Our target is a ketosteroid isomerase-related protein from Hyphomicrobiales, and we start with a nanobody that rests all three of its binding loops against it.

Here is the target: MQARDTAEVIRRFNQALEEHNPAIFEDLVAPDCVMESIQPAPNGTRYEGYDVNLTFWQAMAADRVNLFEVEDIFVMGDRANIRWRFHFGDDGSVRGVSLIRVRDGRIVEALAYAKIPGQSAPLPK

And here is the starting nanobody: EVQLVESGGRLVRTGGSLRLSCAASGRTETIFIVGWFRQAPGKEREVVAAIDTKGGNTWHADFVKGRFTISRDNAKNTVYLQMNSLKPEDTAVYYCAAGPNLLRGPGSASYWGQGTQVTVSS

In silico complex, binder last:
């Protein structure tokens, strides 16, 4: 039951991003949600509470310049790992993973890690 | 949805100082990262500094550390770049850029200002 509930939360999370539908997040964010973003290095930024986390994910869903792509999802109990590729407007991308914890059908924790950006030579023309 | 307007670019002498402003309007609550980029003629835009407008964390490129400081005034929805000890190689058009994420160079920004010219004479 928990793993099925977790998988449904993640499905709706991804749906919000893929369909650019920010309203979906209103029911997915826990009142005590904590997120850690990737920037600025080395720690990212910690966002605590419903309002700031809702605003962050809604802004990501509304963004049509930079696009979130799910590569794989692994669910175990109340936790999930989402492997993703984030596409930039210049055809570049970065890959990462988000470590998600769910409670009572809502995300309570989301910790993002990414491969080190900006380390490769420019792509050939 | 979001508009960014830079100001403050002008001619200054080597060793001088200048403060750039980036005023944001529109749906500014959706802006988490604001950064300053610069572009010299014939060169690619490069990131200079960035700030998390919610948490206040800052980051500066190595080539400007100790000389440039990014800051914010949340009441005015404005981000600043204080530039000290200016050198001729700092001559460029300076752009404000913003988005929910600013993970790498200019391709990662969702919004751009029009740019403001900074010229440093020898």
């Amino acid at each position: 039951m928990q793993a099925r509930d977790t998988a449904e939360v993640i499905r709706r999370f991804n749906q919000a991003l893929e369909e650019h539908n920010p309203a979906i997040f209103e029911d997915l964010v826990a009142p005590d949600c904590v997120m850690e973003s990737i920037q600025p290095a080395p720690n990212g930024t910690r966002y605590e509470g419903y309002d700031v986390n809702l605003t962050f994910w809604q802004a990501m869903a509304a963004d049509r310049v930079n696009l979130f792509e799910v590569e794989d999802i692994f669910v175990m109990g109340d936790r999930a790992n989402i492997r993703w590729r984030f596409h930039f407007g210049d055809d570049g991308s970065v890959r990462g993973v988000s470590l998600i914890r769910v409670r009572d059908g809502r995300i309570v924790e989301a910790l993002a890690y990414a491969k080190i950006p900006g380390q490769s030579a420019p792509l050939p023309k | 949805e979001v508009q960014l307007v830079e100001s403050g670019g002008r001619l200054v002498r080597t060793g001088g100082s200048l403060r750039l402003s980036c005023a944001a309007s529109g749906r500014t609550e959706t802006i988490f990262i604001v950064g300053w980029f610069r572009q010299a003629p014939g060169k690619e835009r490069e990131v200079v500094a960035a700030i998390d407008t919610k948490g206040g964390n800052t980051w500066h490129a190595d080539f400007v550390k100790g000389r440039f400081t990014i800051s914010r005034d949340n009441a005015k929805n404005t981000v600043y770049l204080q530039m000290n000890s200016l050198k001729p190689e700092d001559t460029a058009v300076y752009y404000c850029a913003a988005g929910p994420n600013l993970l790498r160079g200019p391709g990662s920004a969702s919004y751009w200002g029009q740019g403001t010219q900074v010229t440093v004479s020898s």

We number residues sequentially along each chain. Every structure and binding outcome here is a prediction, with no experimental measurement behind it.

In CDR1, the binder's Phe32 lies against the target's Tyr47, Val52, Thr55 and Phe56. In CDR2, Asp52 hydrogen-bonds to target Thr45 and Tyr47. CDR3 sets Leu103 against target Ile38, Gln39 and Phe88, while its Ser110 hydrogen-bonds to target Asp63 and Asn66.

## G107K

We begin in CDR3 with G107K, replacing a glycine whose backbone hydrogen-bonds to that of target Gly89. This candidate should bind less avidly than the starting design, which we keep. No reliable pose emerges, so we can only suspect that the loop needs glycine's small size or flexibility.

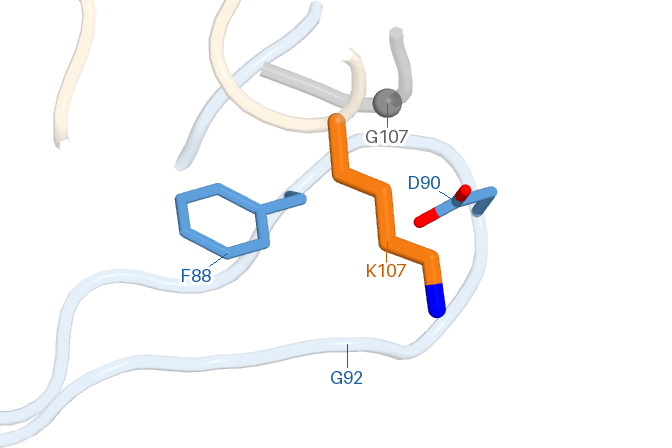
G107K beside target Phe88, Asp90 and Gly92, with the old residue gray, the new one orange and the target blue. Dashes in these pictures mark polar contacts in a single prediction; the text counts only contacts that most of the models share.

## P106Y

Next door, P106Y replaces a proline with no lasting target contact. The prediction: a better binder, and our current lead. The tyrosine finds no steady partner either, but elsewhere binder Ile33 meets target Gln39, Asn57 hydrogen-bonds to the backbone of target Gly44, and Leu103 reaches target Val94. Perhaps removing proline's rigid ring lets the binder settle differently.

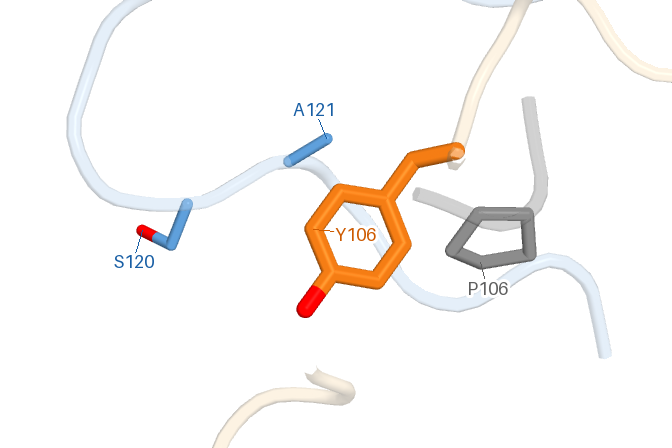
P106Y with target Ser120 and Ala121.

## F32N and Y106D

Now we pair F32N, at the ring lying against target Tyr47, Val52, Thr55 and Phe56, with Y106D, at that unpartnered tyrosine. With these mutations, predicted binding suffers badly, and the binder cannot be placed reliably. A small polar asparagine is probably poor cover for that largely hydrophobic patch, though either mutation could be responsible.

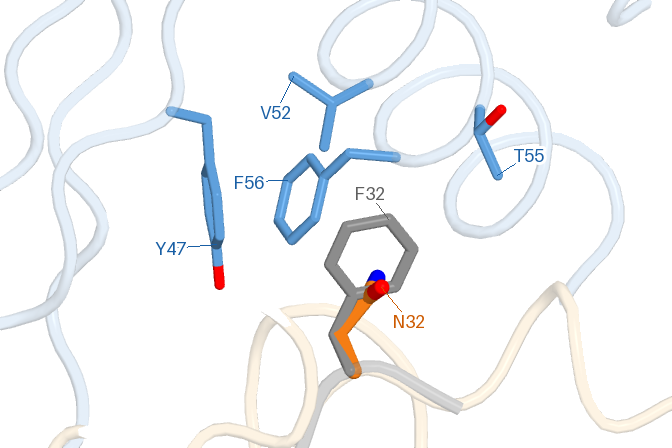
F32N laid onto the earlier pose, among target Tyr47, Val52, Thr55 and Phe56.

## G107W

Back at the glycine that bonds to target Gly89, we try tryptophan. Introducing G107W is expected to lower binding relative to the current lead. The indole leans on target Phe88, and binder Thr30 meets target Ala59, but the backbone bond is gone. Added contact apparently cannot make up for losing glycine.

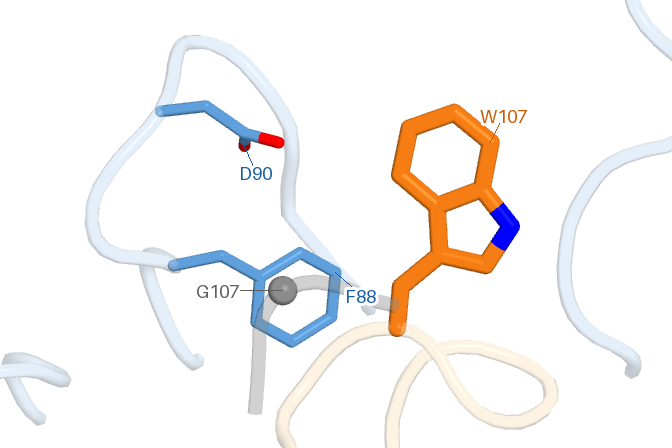
G107W with target Phe88 and Asp90.

## N101Q and S110T

This candidate carries N101Q and S110T in CDR3. Asn101 only grazes target Gln39, Met60 and Phe86, while Ser110 hydrogen-bonds to target Asp63. It should bind more avidly than the current lead, so both mutations go forward.

Gln101 rests on target Phe56 and Met60, Thr110 keeps the bond while nestling against Asp63, and binder Thr30 contacts target Ala59. Each side chain gains a carbon and stays polar, plausibly filling spare room, but we cannot divide the credit.

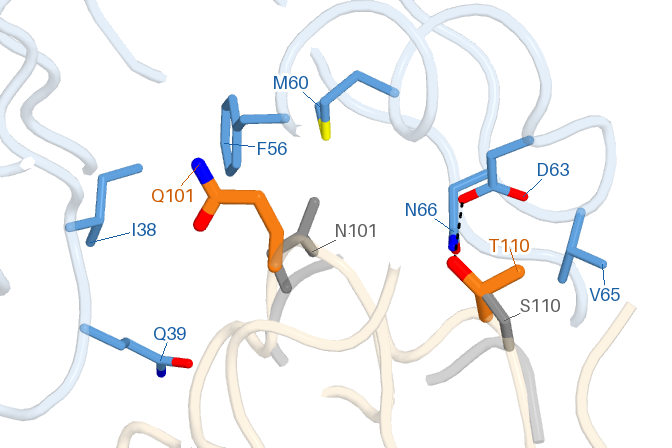
N101Q and S110T with target residues including Phe56, Met60 and Asp63.

## G105F and Y106R

Consider G105F with Y106R. In the current lead, Gly105 brushes target Pro117, and Tyr106 now lies against target Phe88 and Pro117, hydrogen-bonding to the backbone of target Gly118. The modelled result: essentially no change in binding, so we keep neither.

Phe105 skims target Gln119, while Arg106 forms a salt bridge with target Asp90 and touches target Leu123. One set of contacts seems to substitute for another.

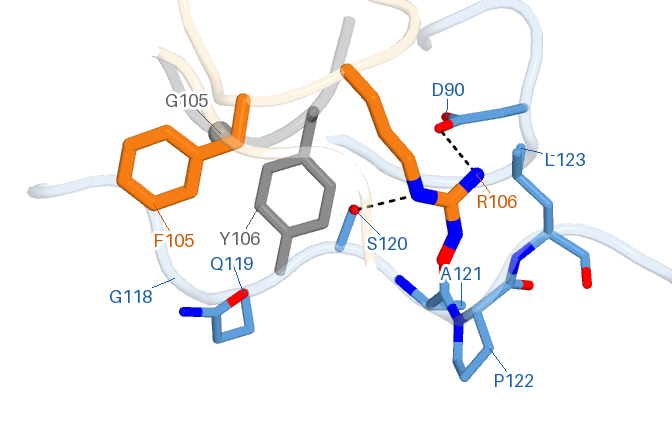
G105F and Y106R near target Asp90, Gln119 and Leu123, with the old binder laid onto the new pose.

## F32Y

F32Y adds a hydroxyl to the ring contacting target Tyr47, Val52, Thr55 and Phe56. Here, computed binding is largely unaffected, and phenylalanine stays. Tyrosine preserves those contacts and hydrogen-bonds to the backbones of Val52 and Phe56, while binder Gln101 and Arg104 pick up target Phe86 and Phe88, respectively. The new bonds may only repay the cost of taking the hydroxyl out of water.

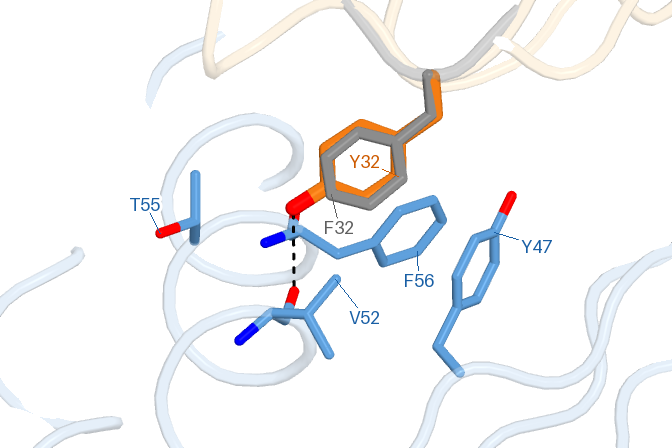
F32Y among target Tyr47, Val52, Thr55 and Phe56.

## Q101I

Our Gln101 rests on target Phe56 and Met60, and Q101I makes it hydrophobic. Introducing it should leave binding about where it is, so we retain glutamine. Isoleucine keeps Met60 and trades Phe56 for target Phe86, suggesting that this position needs some bulk more than it needs an amide.

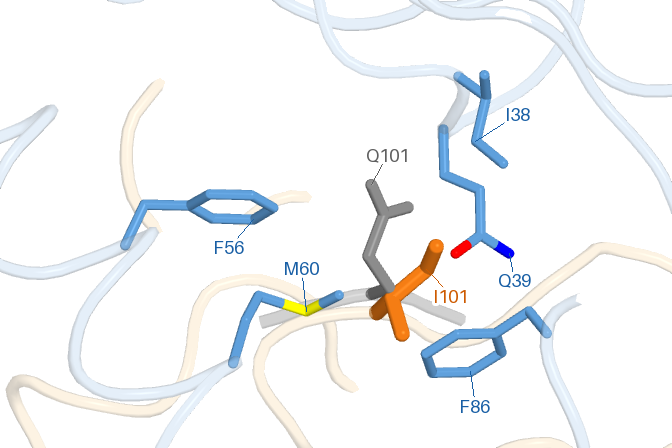
Q101I with target residues including Phe56, Met60 and Phe86.

## D52L

Over in CDR2, D52L replaces the aspartate that sits against target Pro40 and Thr45 and hydrogen-bonds to Thr45 and Tyr47. This candidate should bind far less avidly than the current lead.

Leucine, similar in shape but unable to make those bonds, hardly reaches Thr45 and Tyr47. Binder Ile33, Trp59 and Leu103 also lose contacts, although Tyr106 gains target Val94 and a backbone bond to target Lys115. The aspartate's hydrogen bonds likely help position the wider interface.

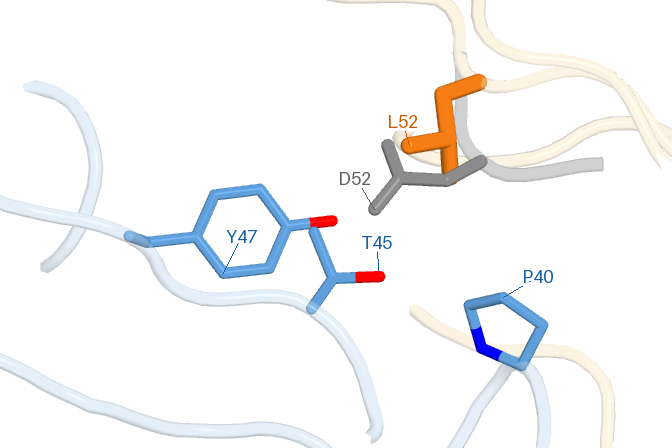
D52L with target Pro40, Thr45 and Tyr47.

## W59F and Y106W

Now we exchange aromatics. W59F alters CDR2's contact with target Ala41, and Y106W replaces the tyrosine engaging target Phe88, Pro117 and Gly118. The forecast: no real change in binding, and the current lead stands.

Phe59 makes only glancing contact, while Trp106 moves to target Gln39 and Pro40. Binder Asn57 and Thr110 gain interactions as Pro100 and Leu103 lose some, so the changes may cancel.

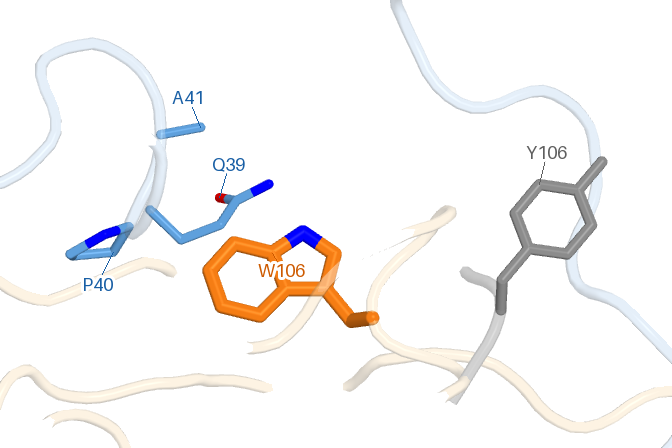
Y106W near target Gln39, Pro40 and Ala41, with the old binder laid onto the new pose.

## G107I

G107I puts a branched side chain on Gly107, which in the current lead just brushes target Phe88. With this mutation, predicted binding suffers. Isoleucine touches Phe88 just as lightly, so contacts don't explain the loss. Taken with lysine and tryptophan, it suggests a loop shape that favors glycine.

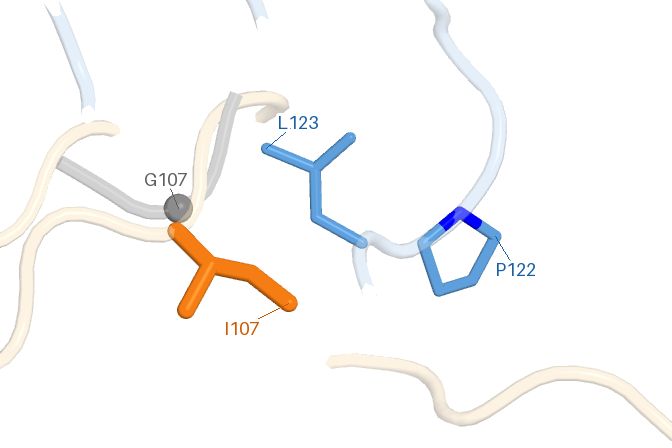
G107I with target Pro122 and Leu123.

## D52H

We return to Asp52, hydrogen-bonded to target Thr45 and Tyr47, with D52H. Introducing histidine is predicted to lower binding. It keeps the Thr45 bond and the contact with target Pro40, and adds a bond to the backbone of target Gln39. But the Tyr47 bond disappears, and binder Trp59 leaves target Ala41. Preserving part of the polar network may be why histidine costs less than leucine.

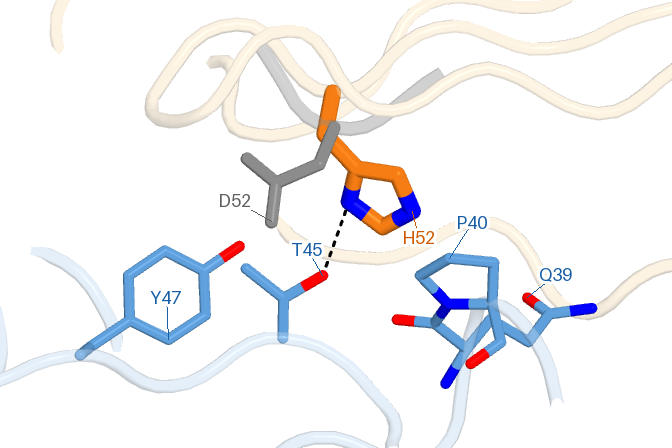
D52H with target Gln39, Pro40, Thr45 and Tyr47.

## L103F

In CDR3, Leu103 sits among target Ile38, Phe86, Phe88 and Val94, its backbone bonded to target Gln39. The candidate with L103F should bind more avidly than the current lead, and takes its place.

Phenylalanine keeps the same hydrophobic neighbors. The backbone bonds from binder positions 102 and 103 to Gln39 disappear, while binder Asn57 gains a hydrogen bond to target Thr45. The larger ring probably fills this aromatic-lined pocket more completely.

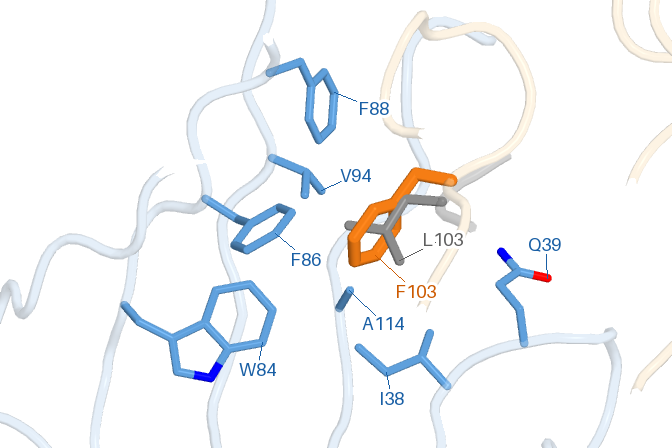
L103F among target residues including Ile38, Phe86, Phe88 and Val94.

## T58W

T58W enlarges a CDR2 threonine that skims target Pro40 and Ala41. The computed verdict: a worse binder. Tryptophan scarcely meets Pro40, and although binder Trp59 gains contact with that proline, Ile33 and Asp52 lose it, with Ile33 also leaving target Gln39. The bulk seems to unsettle its neighbors.

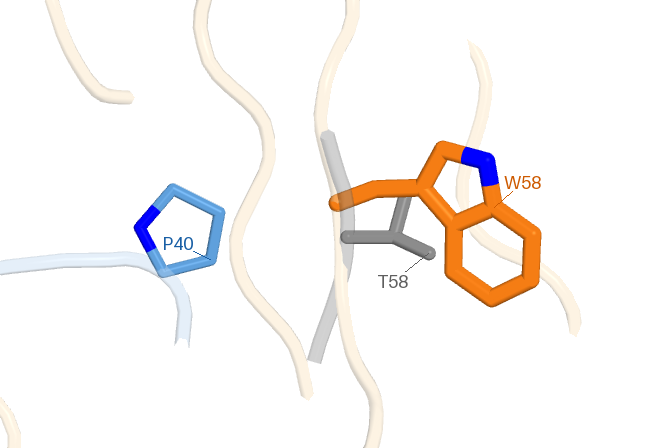
T58W with target Pro40.

## F103V and R104L

Here F103V shrinks the ring in the hydrophobic pocket, and R104L replaces an arginine lightly touching target Gln39, Ala41, Pro117 and Gln119. For this pair, modelled binding suffers. Val103 retains target Phe86, Phe88 and Val94 but loses Ile38, while Leu104 contacts Gln39 and bonds to it through its own backbone. An underfilled pocket is plausible, though we haven't isolated either mutation.

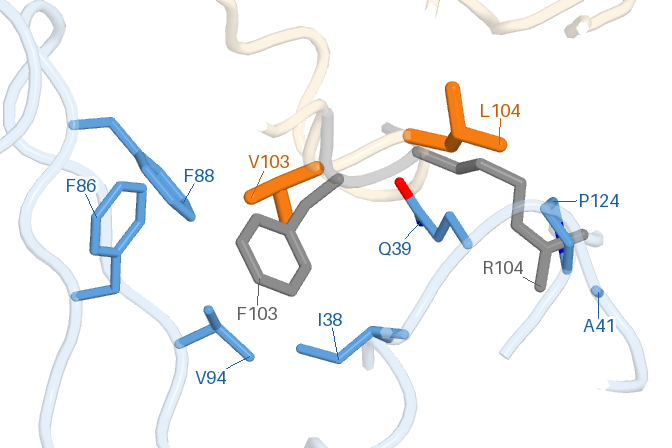
F103V and R104L with target residues including Ile38, Gln39, Phe86, Phe88 and Val94.

## F32L and T58I

F32L removes the ring facing target Tyr47, Val52, Thr55 and Phe56, and T58I replaces the threonine near target Pro40 and Ala41. Introducing both is expected to lower binding sharply.

The pose shifts. Leu32 contacts target Thr55, Phe56 and Ala59 but misses Tyr47 and Val52, and Ile58 has no stable partner. Binder Ile33 and Asp52 lose target Pro40, even as Arg104 and Tyr106 find new contacts. The ring may help seat the binder, but Ile58 could share the blame.

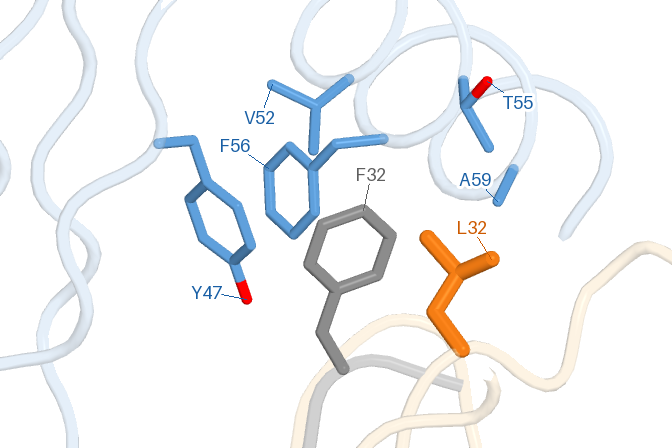
F32L with target Tyr47, Val52, Thr55, Phe56 and Ala59.

## E29D

In CDR1, E29D shortens a glutamate that grazes target Thr55. This candidate should bind less avidly than the current lead, so we leave it behind. Aspartate keeps both the charge and that faint touch, and the contacts offer no explanation.

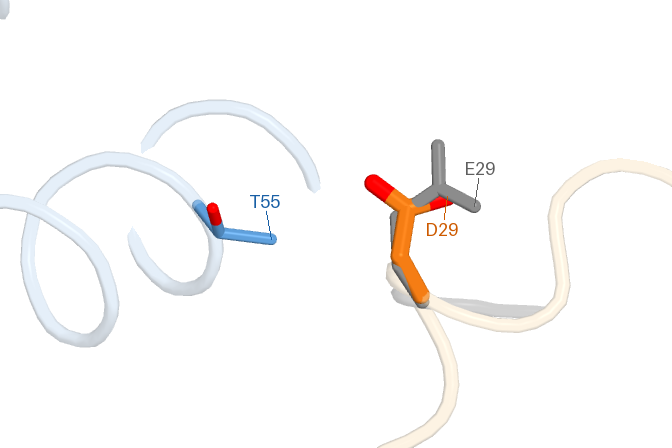
E29D with target Thr55.

## What this target wants

Our best design carries N101Q, L103F, P106Y and S110T, and is predicted to bind far better than the start, with a confidently modelled interface.

Here is its sequence: EVQLVESGGRLVRTGGSLRLSCAASGRTETIFIVGWFRQAPGKEREVVAAIDTKGGNTWHADFVKGRFTISRDNAKNTVYLQMNSLKPEDTAVYYCAAGPQLFRGYGSATYWGQGTQVTVSS

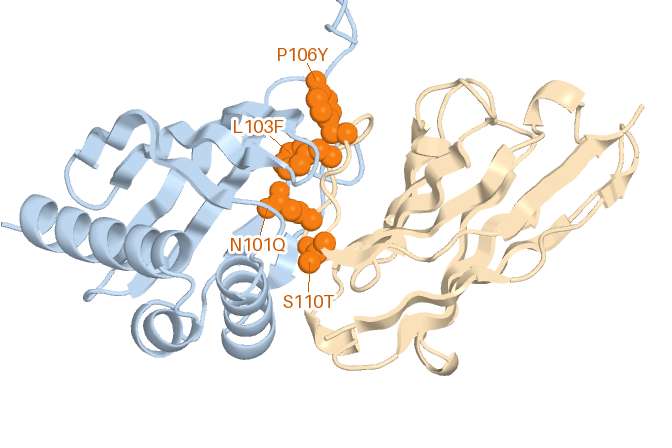
The final complex, with the target pale blue, the binder pale orange and the changed side chains as orange spheres.

The predictions favor aromatic rings on two target patches: phenylalanine at binder position 103 for the pocket of Ile38, Phe86, Phe88 and Val94, and phenylalanine or tyrosine at 32 for the surface around Tyr47 and Phe56. They also favor aspartate at binder position 52, hydrogen-bonding to target Thr45 and Tyr47.

Around those anchors, they favor the pairing of Gln101 against target Met60 with Thr110 against target Asp63, and isoleucine serves about equally at 101. Tyrosine beats proline at 106, where arginine and tryptophan are tolerated alongside other mutations.

They discourage replacing the binder's Gly107 or Asp52, putting tryptophan at 58 or shortening Glu29 and, on the evidence of paired mutations, shrinking the rings at 32 and 103. Extra contacts alone do not reliably raise predicted binding, so the designs to favor refine the fit while keeping those anchors seated.